# Side-chain changes in a nanobody designed against CspA

The target is cold shock protein CspA from Alphaproteobacteria.

Target sequence: MATGTVKWFNATKGYGFIQSDSGGKDVFLHISAVERAGLSTVNEGAKVSFDVMSNRGKESAENLKVL

Starting nanobody, numbered sequentially rather than by an antibody scheme: EVQLVESGGGLVQPGGSLRLSCAASGRTSNIITMAWYRQAPGKGRELVAGIYLGVITRYADSVKGRFTISRDNAKNTLYLQMNSLRPEDTAVYYCVAVVQRRGSSPIYPSDLVEYWGQGTLVTVSS

Modelled complex:
């Protein structure tokens, strides 16, 4: 489990990025992870917890929760 | 730096099928998303289907179960298989690629560049 801040998110385009509290590369956030958390979007600046999942070497956020 | 050329549009009867292709050339290694948008006469452009990070797919509700997006990385080609076509699917279909500027970290919206194809017309009519 990691924590971070939503850097930006565009629900119309269906994705955004999270700035991880641990540093490093920003983490890709797809709208499907937002919807699985019961949300239609997330605000820039929202504090979140998430898991980093890898699929074919591409990392994205899953199990998203707004803190 | 990325060029997109769509093909495969045409006239088709309701219930028919078409497969759209989008050939990508240029600096294609930095593409983070590719998508199909469409614009019906007198309407704005709407997302039809997207493929994100080459692995995550999403569809507009109006096309779920009928359209399939896929990408052939070896050919740098994006596809849209359209089945069970309806008159309301009539539109110009655009291929879109979003490319991350080289050297961007952290990633901001201004670090992303959108490239659009010329569009291919799909007409669904009796």
């Amino acid at each position: 489990m990691a924590t971070g801040t939503v850097k930006w998110f565009n629900a119309t385009k269906g994705y955004g990025f999270i700035q991880s509290d641990s540093g490093g590369k920003d983490v890709f956030l797809h709208i499907s992870a937002v919807e699985r958390a019961g949300l239609s979007t997330v605000n820039e600046g929202a504090k979140v917890s998430f898991d980093v999942m890898s699929n074919r070497g591409k990392e994205s956020a899953e199990n998203l929760k707004v803190l | 730096e990325v060029q997109l050329v769509e093909s495969g549009g045409g006239l088709v009867q309701p219930g028919g099928s078409l497969r759209l292709s989008c050939a990508a050339s240029g600096r294609t290694s930095n593409i983070i998303t590719m998508a199909w948008y469409r614009q019906a006469p007198g309407k704005g452009r709407e997302l039809v289907a997207g493929i994100y990070l080459g692995v995550i797919t999403r569809y507009a509700d109006s096309v779920k179960g009928r359209f399939t997006i896929s990408r052939d990385n070896a050919k740098n080609t994006l596809y849209l298989q359209m089945n069970s076509l309806r008159p309301e699917d009539t539109a110009v279909y655009y291929c879109v690629a979003v490319v991350q500027r080289r050297g961007s970290s952290p990633i901001y919206p201004s670090d992303l560049v959108e490239y659009w194809g010329q569009g291919t017309l799909v007409t669904v009519s009796s």

Every structure and binding outcome here is a computed prediction, with no affinity measurement to back it.

## 1. L112Y

What happens when Leu112, in the nanobody's CDR3 loop, becomes tyrosine? L112Y is predicted to bind more weakly than the starting design, which remains the current lead.

Leu112 rests against two aromatic residues of the target, Trp8 and Tyr15. The variant cannot be placed reliably on CspA, so its contacts are unknown. A reasonable inference is that a compact aliphatic side chain fits beside these rings better than a longer, stiffer one with a polar tip.

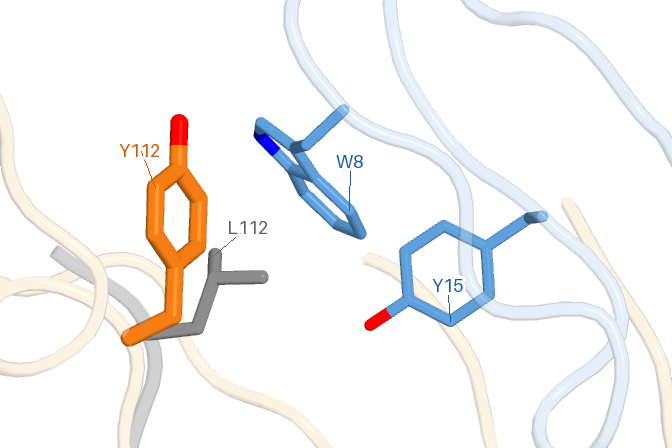
L112Y laid onto the earlier pose, with the old side chain in gray, the new one in orange and the target's Trp8 and Tyr15 in blue. In every panel, a dashed line is a polar contact in that particular model; only those that persist from model to model count as bonds in the text.

## 2. L53G

How does the design respond to glycine in place of Leu53 in CDR2? With L53G, it is predicted to bind more weakly, and leucine stays.

Leu53 lies against the target's Phe28 and Lys58, while the glycine variant has no dependable bound structure. Removing the side chain probably gives up hydrophobic contact and may also make the loop more flexible.

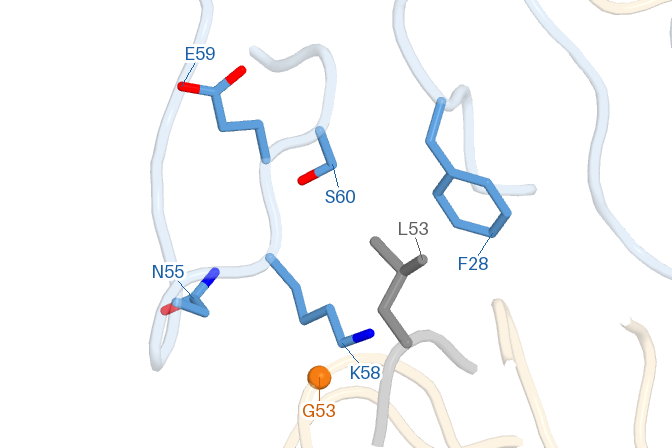
L53G with the target's Phe28, Asn55, Lys58, Glu59 and Ser60.

## 3. Y108M

What if Tyr108 in CDR3 trades its ring for the flexible chain of methionine? Y108M is predicted to bind about as tightly as the current lead and is not adopted.

Both side chains lean on the target's Lys7. Lysine has a long hydrocarbon stem beneath its charge, which can plausibly accept either a ring or a thioether as a neighbour.

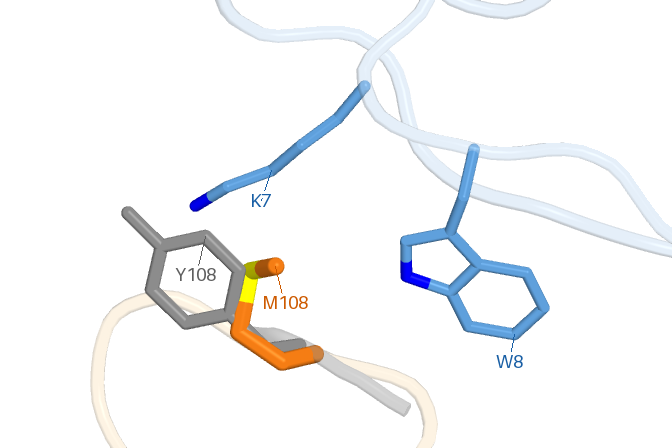
Y108M beside the target's Lys7 and Trp8.

## 4. E114D

Suppose Glu114 in CDR3 keeps its charge but loses a methylene group: what follows? E114D is predicted to bind much more weakly, so glutamate is retained.

Glu114 forms a salt bridge with the target's Lys13. With aspartate, no trustworthy complex emerges. The shorter acid may fail to reach the lysine, since a salt bridge depends on distance as well as charge.

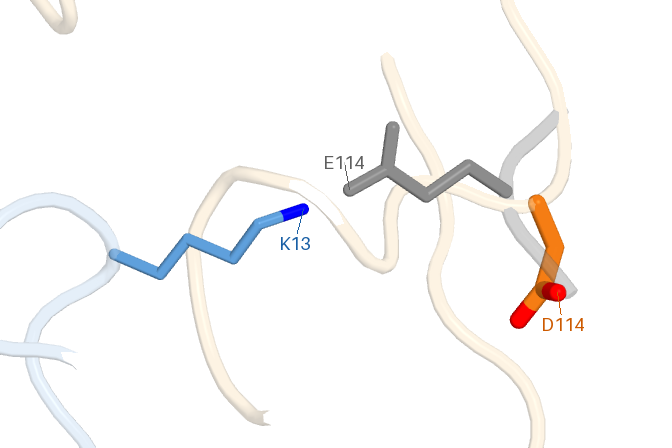
E114D laid onto the earlier pose, with the target's Lys13.

## 5. P109L

What does leucine do in place of Pro109 in CDR3? P109L leaves predicted binding essentially unchanged, and the current lead keeps its proline.

Proline sits against the target's Trp8, and so does leucine. This suggests that a nonpolar surface facing the indole ring matters more here than proline's restraint on the backbone.

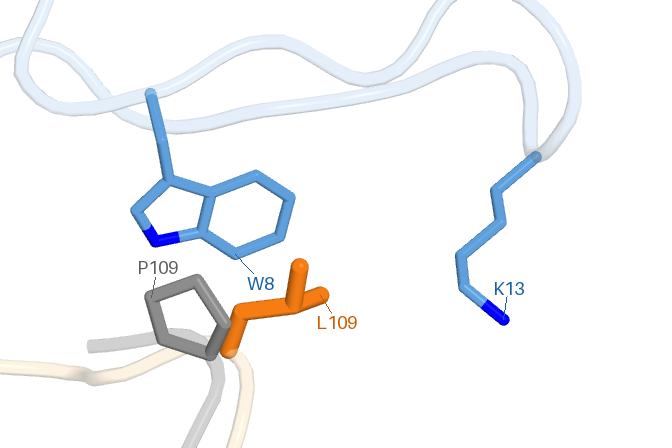
P109L near the target's Trp8 and Lys13.

## 6. I107A

What comes of trimming Ile107 in CDR3 to alanine? I107A is predicted to bind about as well as the current lead, which stays as it is.

Ile107 makes backbone hydrogen bonds with the target's Trp8 and Asp26 and also contacts Phe17. Alanine keeps the bond to Trp8, loses the other interactions and meets the target's Lys7. The backbone link and the new contact may be enough to make up for the smaller side chain.

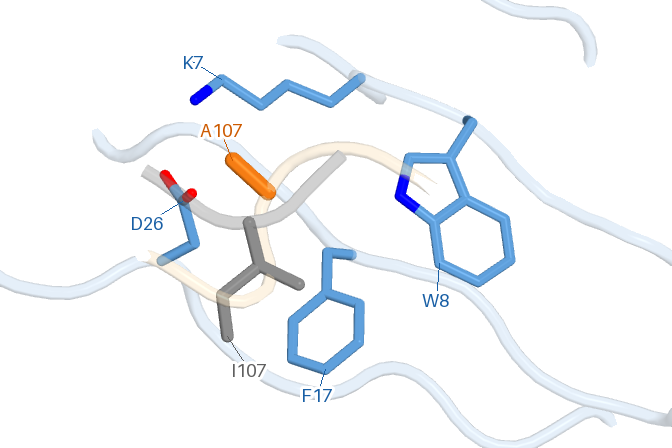
I107A among the target's Lys7, Trp8, Phe17 and Asp26.

## 7. V98Y

How does a tyrosine fare at Val98 in CDR3? The V98Y variant is predicted to bind more weakly and is set aside.

Valine only grazes the target's Tyr15. A larger residue might seem a way to close that gap, but the variant's placement on CspA is uncertain. The space may be too small, or the wrong shape, for a ring.

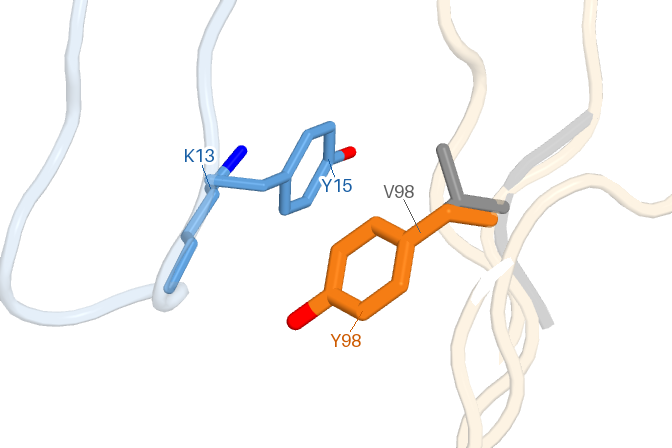
V98Y with the target's Lys13 and Tyr15.

## 8. P109H

And if Pro109 in CDR3 becomes histidine? P109H is predicted to bind more weakly, leaving the current lead in place.

Proline's partner is the target's Trp8, and the histidine model is too uncertain to show whether that contact survives. Since leucine is tolerated, losing proline is unlikely to be the whole cause. Histidine's polarity or its flat, rigid shape is a likelier one.

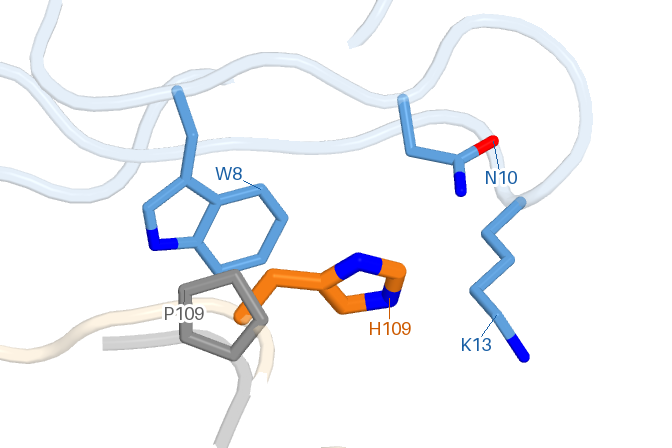
P109H near the target's Trp8, Asn10 and Lys13.

## 9. R58H

What is the effect of histidine at Arg58 in CDR2? Predicted binding holds roughly level with R58H, and the change is not carried forward.

Arg58 touches the target's His30 and Ile31 and forms a salt bridge with Glu35. Histidine retains only the Ile31 contact, and the binder's Val55 also parts from the target's Asn55. The salt bridge therefore seems dispensable in this design, perhaps because water competes well for those charges.

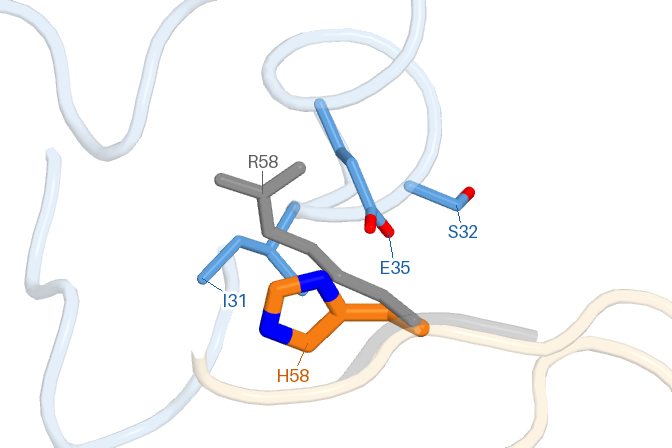
R58H, with the old binder laid onto the new pose beside the target's Ile31, Ser32 and Glu35.

## 10. V98D

What happens when Val98 in CDR3 becomes the similarly sized but acidic aspartate? V98D is predicted to bind much more tightly, and it becomes the current lead.

Where valine hardly reaches the target's Tyr15, aspartate hydrogen-bonds to it. The new side chain also settles against the target's Lys13 and forms a salt bridge with it, while the binder's Val55 gains contact with the target's Lys58. The improvement probably comes from placing a carboxylate where both a positive charge and a hydrogen-bond donor can meet it.

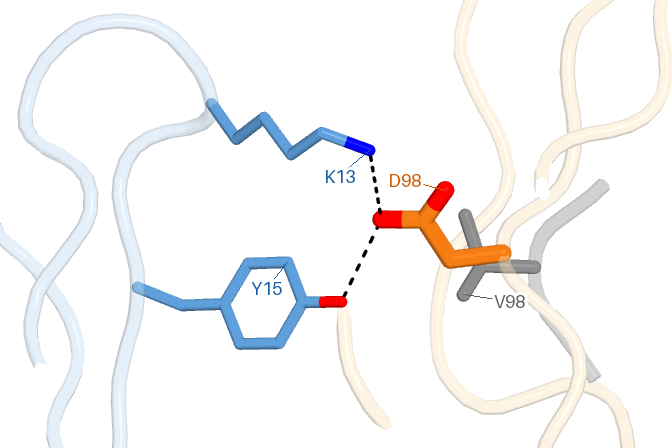
V98D with the target's Lys13 and Tyr15.

## 11. Y108F

With Asp98 now in the binder, what does removing the hydroxyl from Tyr108 in CDR3 do? Y108F is predicted to bind far more weakly than the current lead, so tyrosine stays.

Tyr108 lies along the target's Lys7, but the phenylalanine variant yields no reliable arrangement. It is tempting to call the hydroxyl essential, yet methionine lacks one and is tolerated in the starting design. The contacts do not explain this result.

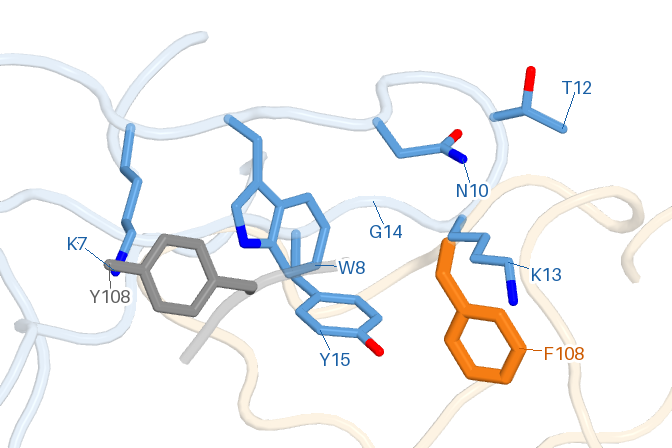
Y108F laid onto the earlier pose, with target residues including Lys7, Trp8, Lys13 and Tyr15.

## 12. Y108N

What about a small, polar asparagine at the same position? Y108N is predicted to bind on a par with the current lead and is not taken up.

Tyrosine's contact with the target's Lys7 gives way to a light brush against Lys7 and Trp8. Close packing here thus appears unnecessary, which makes the phenylalanine result harder still to interpret.

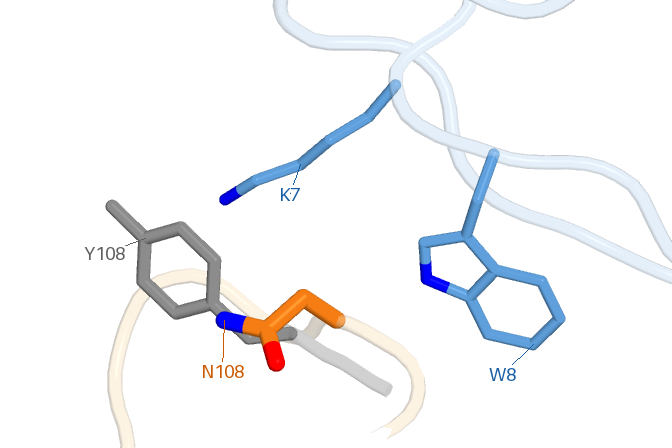
Y108N beside the target's Lys7 and Trp8.

## 13. D98E

How does lengthening Asp98 in CDR3 to glutamate affect the design? The D98E variant is predicted to bind more weakly, and aspartate is kept.

Glutamate preserves the salt bridge to the target's Lys13 and the hydrogen bond to Tyr15, and it presses against both residues. Meanwhile, the binder's Arg58 leaves the target's His30 and hydrogen-bonds to the backbone of Thr12. These contacts offer no clear cause, though fitting a longer chain between the same partners may cost strain or flexibility.

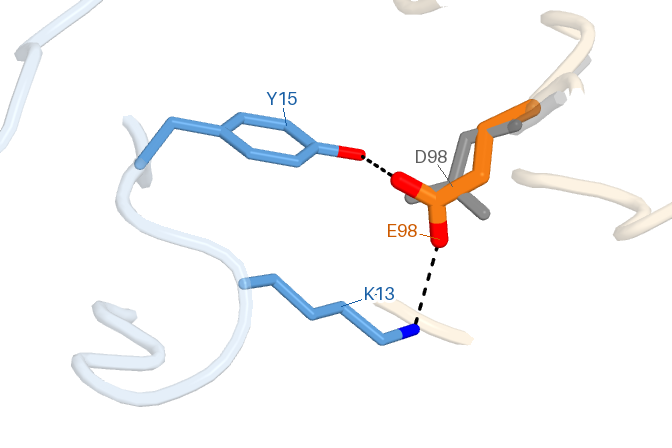
D98E with the target's Lys13 and Tyr15.

## 14. Y52T

Threonine, like tyrosine, carries a hydroxyl, so how does it do at Tyr52 in CDR2? Y52T is predicted to bind much more weakly and is dropped.

Tyr52 nestles among the target's Tyr15, Phe28 and His30 and hydrogen-bonds to the backbone of Lys13. Threonine reaches only Phe28. The binder's Arg58 gains hydrogen bonds to the target backbone at Thr12 and Lys13, but these apparently cannot replace a ring that spans the aromatic patch and holds a hydroxyl at its far end.

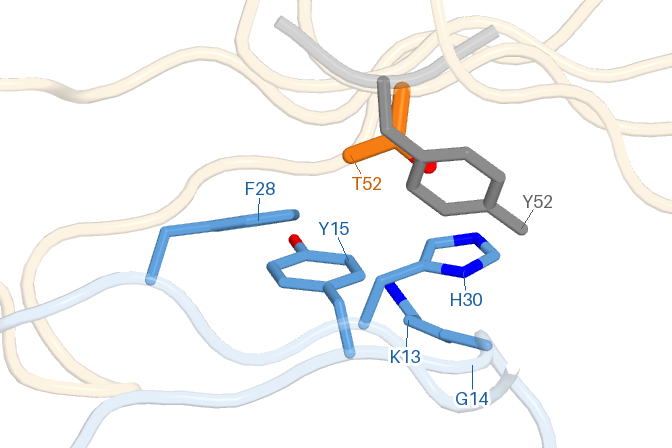
Y52T among the target's Lys13, Gly14, Tyr15, Phe28 and His30.

## 15. T33V

What follows when Thr33 in CDR1 swaps its hydroxyl for a methyl group? T33V is predicted to bind more tightly, and it joins V98D in the current lead.

Threonine and valine have nearly the same shape, and each rests on the target's Tyr15. With the partner unchanged, any explanation is tentative: valine may offer the ring a more hydrophobic surface and avoid the cost of stripping water from a hydroxyl.

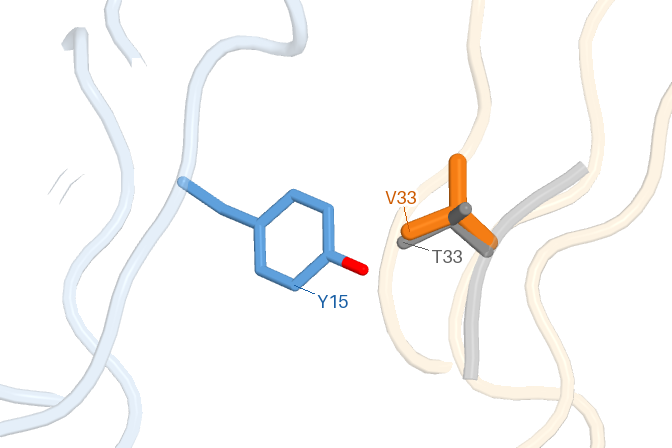
T33V beside the target's Tyr15.

## 16. I56L

What if Ile56 in CDR2 becomes its isomer, leucine? With I56L the nanobody is predicted to bind more tightly, making T33V+I56L+V98D the current lead.

Either residue contacts the target's His30. Elsewhere, the binder's Val55 loses a backbone hydrogen bond to the target's Arg56, and the binder's Arg58 comes away from His30. The contacts alone do not account for the gain, although leucine's branching may suit the histidine ring better.

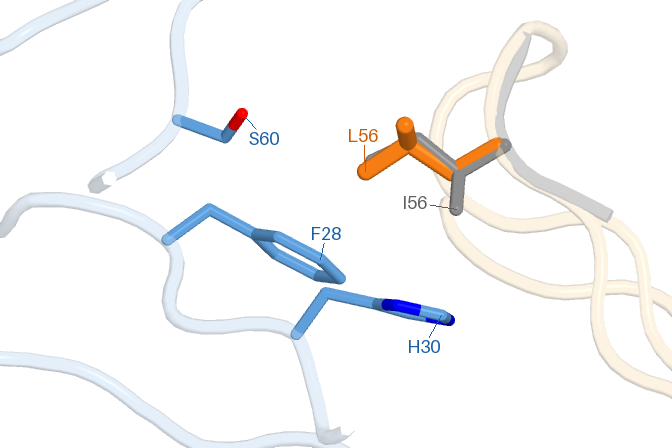
I56L with the target's Phe28, His30 and Ser60.

## 17. R58Y

How does the design take to tyrosine at Arg58 in CDR2? R58Y is predicted to bind far more weakly, so arginine remains.

In the current lead, Arg58 meets a target helix, touching Ile31 and pairing with Glu35. The tyrosine variant has no convincing position on CspA. Histidine gives up the salt bridge without a clear penalty in the starting design, so tyrosine's bulk is a more plausible cause than lost charge alone, though the two backgrounds differ.

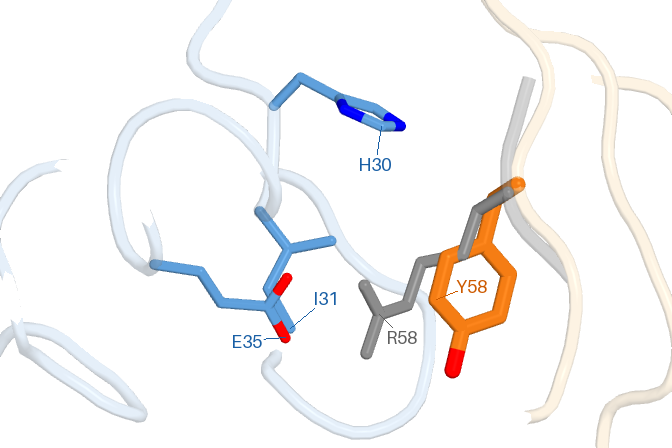
R58Y laid onto the earlier pose, with the target's His30, Ile31 and Glu35.

## 18. I107R

What does a long, positively charged arginine do at Ile107 in CDR3? The I107R variant is predicted to bind much more weakly and is not kept.

Isoleucine's backbone hydrogen bonds to the target's Trp8 and Asp26 disappear, as does its contact with Phe17, and arginine merely skims Trp8. The binder's Tyr108 loses the target's Lys7, and its Leu112 loses Trp8 and Tyr15. New contacts link the binder's Ser105 to the target's Lys7 and Phe17, and the binder's Tyr52 to the target's Gly14. Since alanine is tolerated, the likely trouble is that arginine's size or charge displaces the loop.

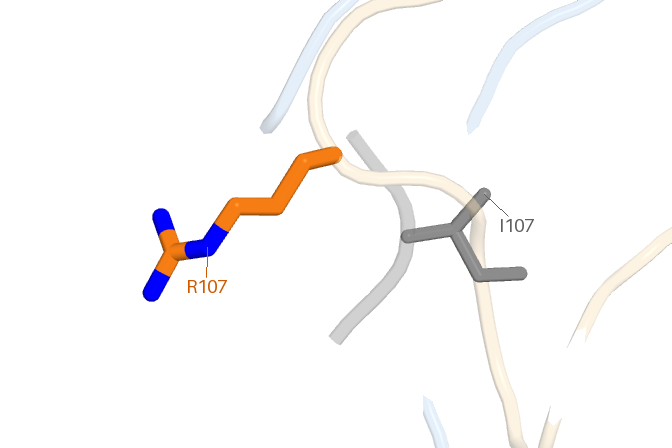
I107R, with the old binder laid onto the new pose and no target residue near enough to be drawn.

## 19. S105V

What happens when Ser105 in CDR3 becomes the branched, nonpolar valine? S105V is predicted to bind far more weakly, and serine stays.

Serine makes only glancing contact with the target's Lys25, as valine does with Trp8, but the surrounding contacts shift. The binder's Ile107 loses the target's Phe17 and its backbone bond to Asp26, and the binder's Tyr108 leaves Lys7. The binder's Ser110 and Asp111 gain hydrogen bonds to the target's Asn10, with Ser110 also bonding to Lys13. Serine may therefore matter chiefly through the loop shape it allows.

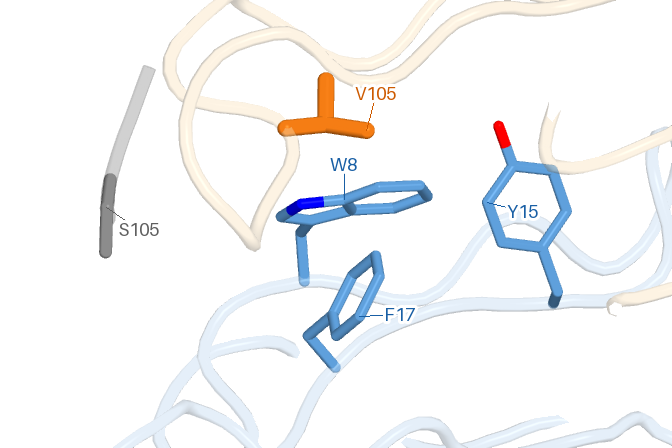
S105V, with the old binder laid onto the new pose near the target's Trp8, Tyr15 and Phe17.

## The final design and what the predictions favor

The best design of the series is T33V+I56L+V98D. It is predicted to bind much more tightly than the start, and its interface is modelled with confidence.

Final sequence: EVQLVESGGGLVQPGGSLRLSCAASGRTSNIIVMAWYRQAPGKGRELVAGIYLGVLTRYADSVKGRFTISRDNAKNTLYLQMNSLRPEDTAVYYCVADVQRRGSSPIYPSDLVEYWGQGTLVTVSS

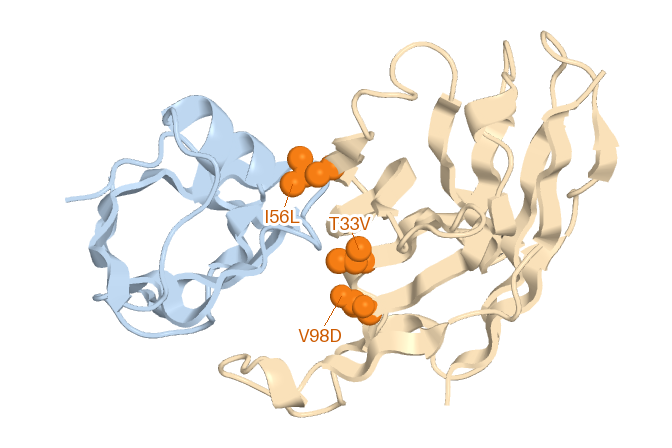
The whole final complex, with the target in pale blue, the binder in pale orange and the side chains of T33V+I56L+V98D as orange spheres.

Over the target's aromatic surface of Trp8, Tyr15, Phe17, Phe28 and His30, the predictions favor a closely fitted, mostly nonpolar cover. The binder supplies it with the ring of Tyr52 and the aliphatic side chains of Ile32, Val33, Leu53, Leu56, Ile107, Pro109 and Leu112. Beside the target's Lys13, they favor acids of particular lengths: aspartate at binder position 98, where it also bonds to Tyr15, and glutamate at 114.

Some binder positions allow limited freedom. Predicted binding holds with histidine at 58, alanine at 107, methionine or asparagine at 108, and leucine at 109, yet it falls with tyrosine, arginine, phenylalanine and histidine at those positions, respectively. The predictions also argue against cutting Tyr52 down to threonine or Leu53 to glycine, and against placing tyrosine at 98 or 112. Finally, they favor the small serine over valine at binder position 105, which scarcely meets CspA but seems to help CDR3 present the residues that do.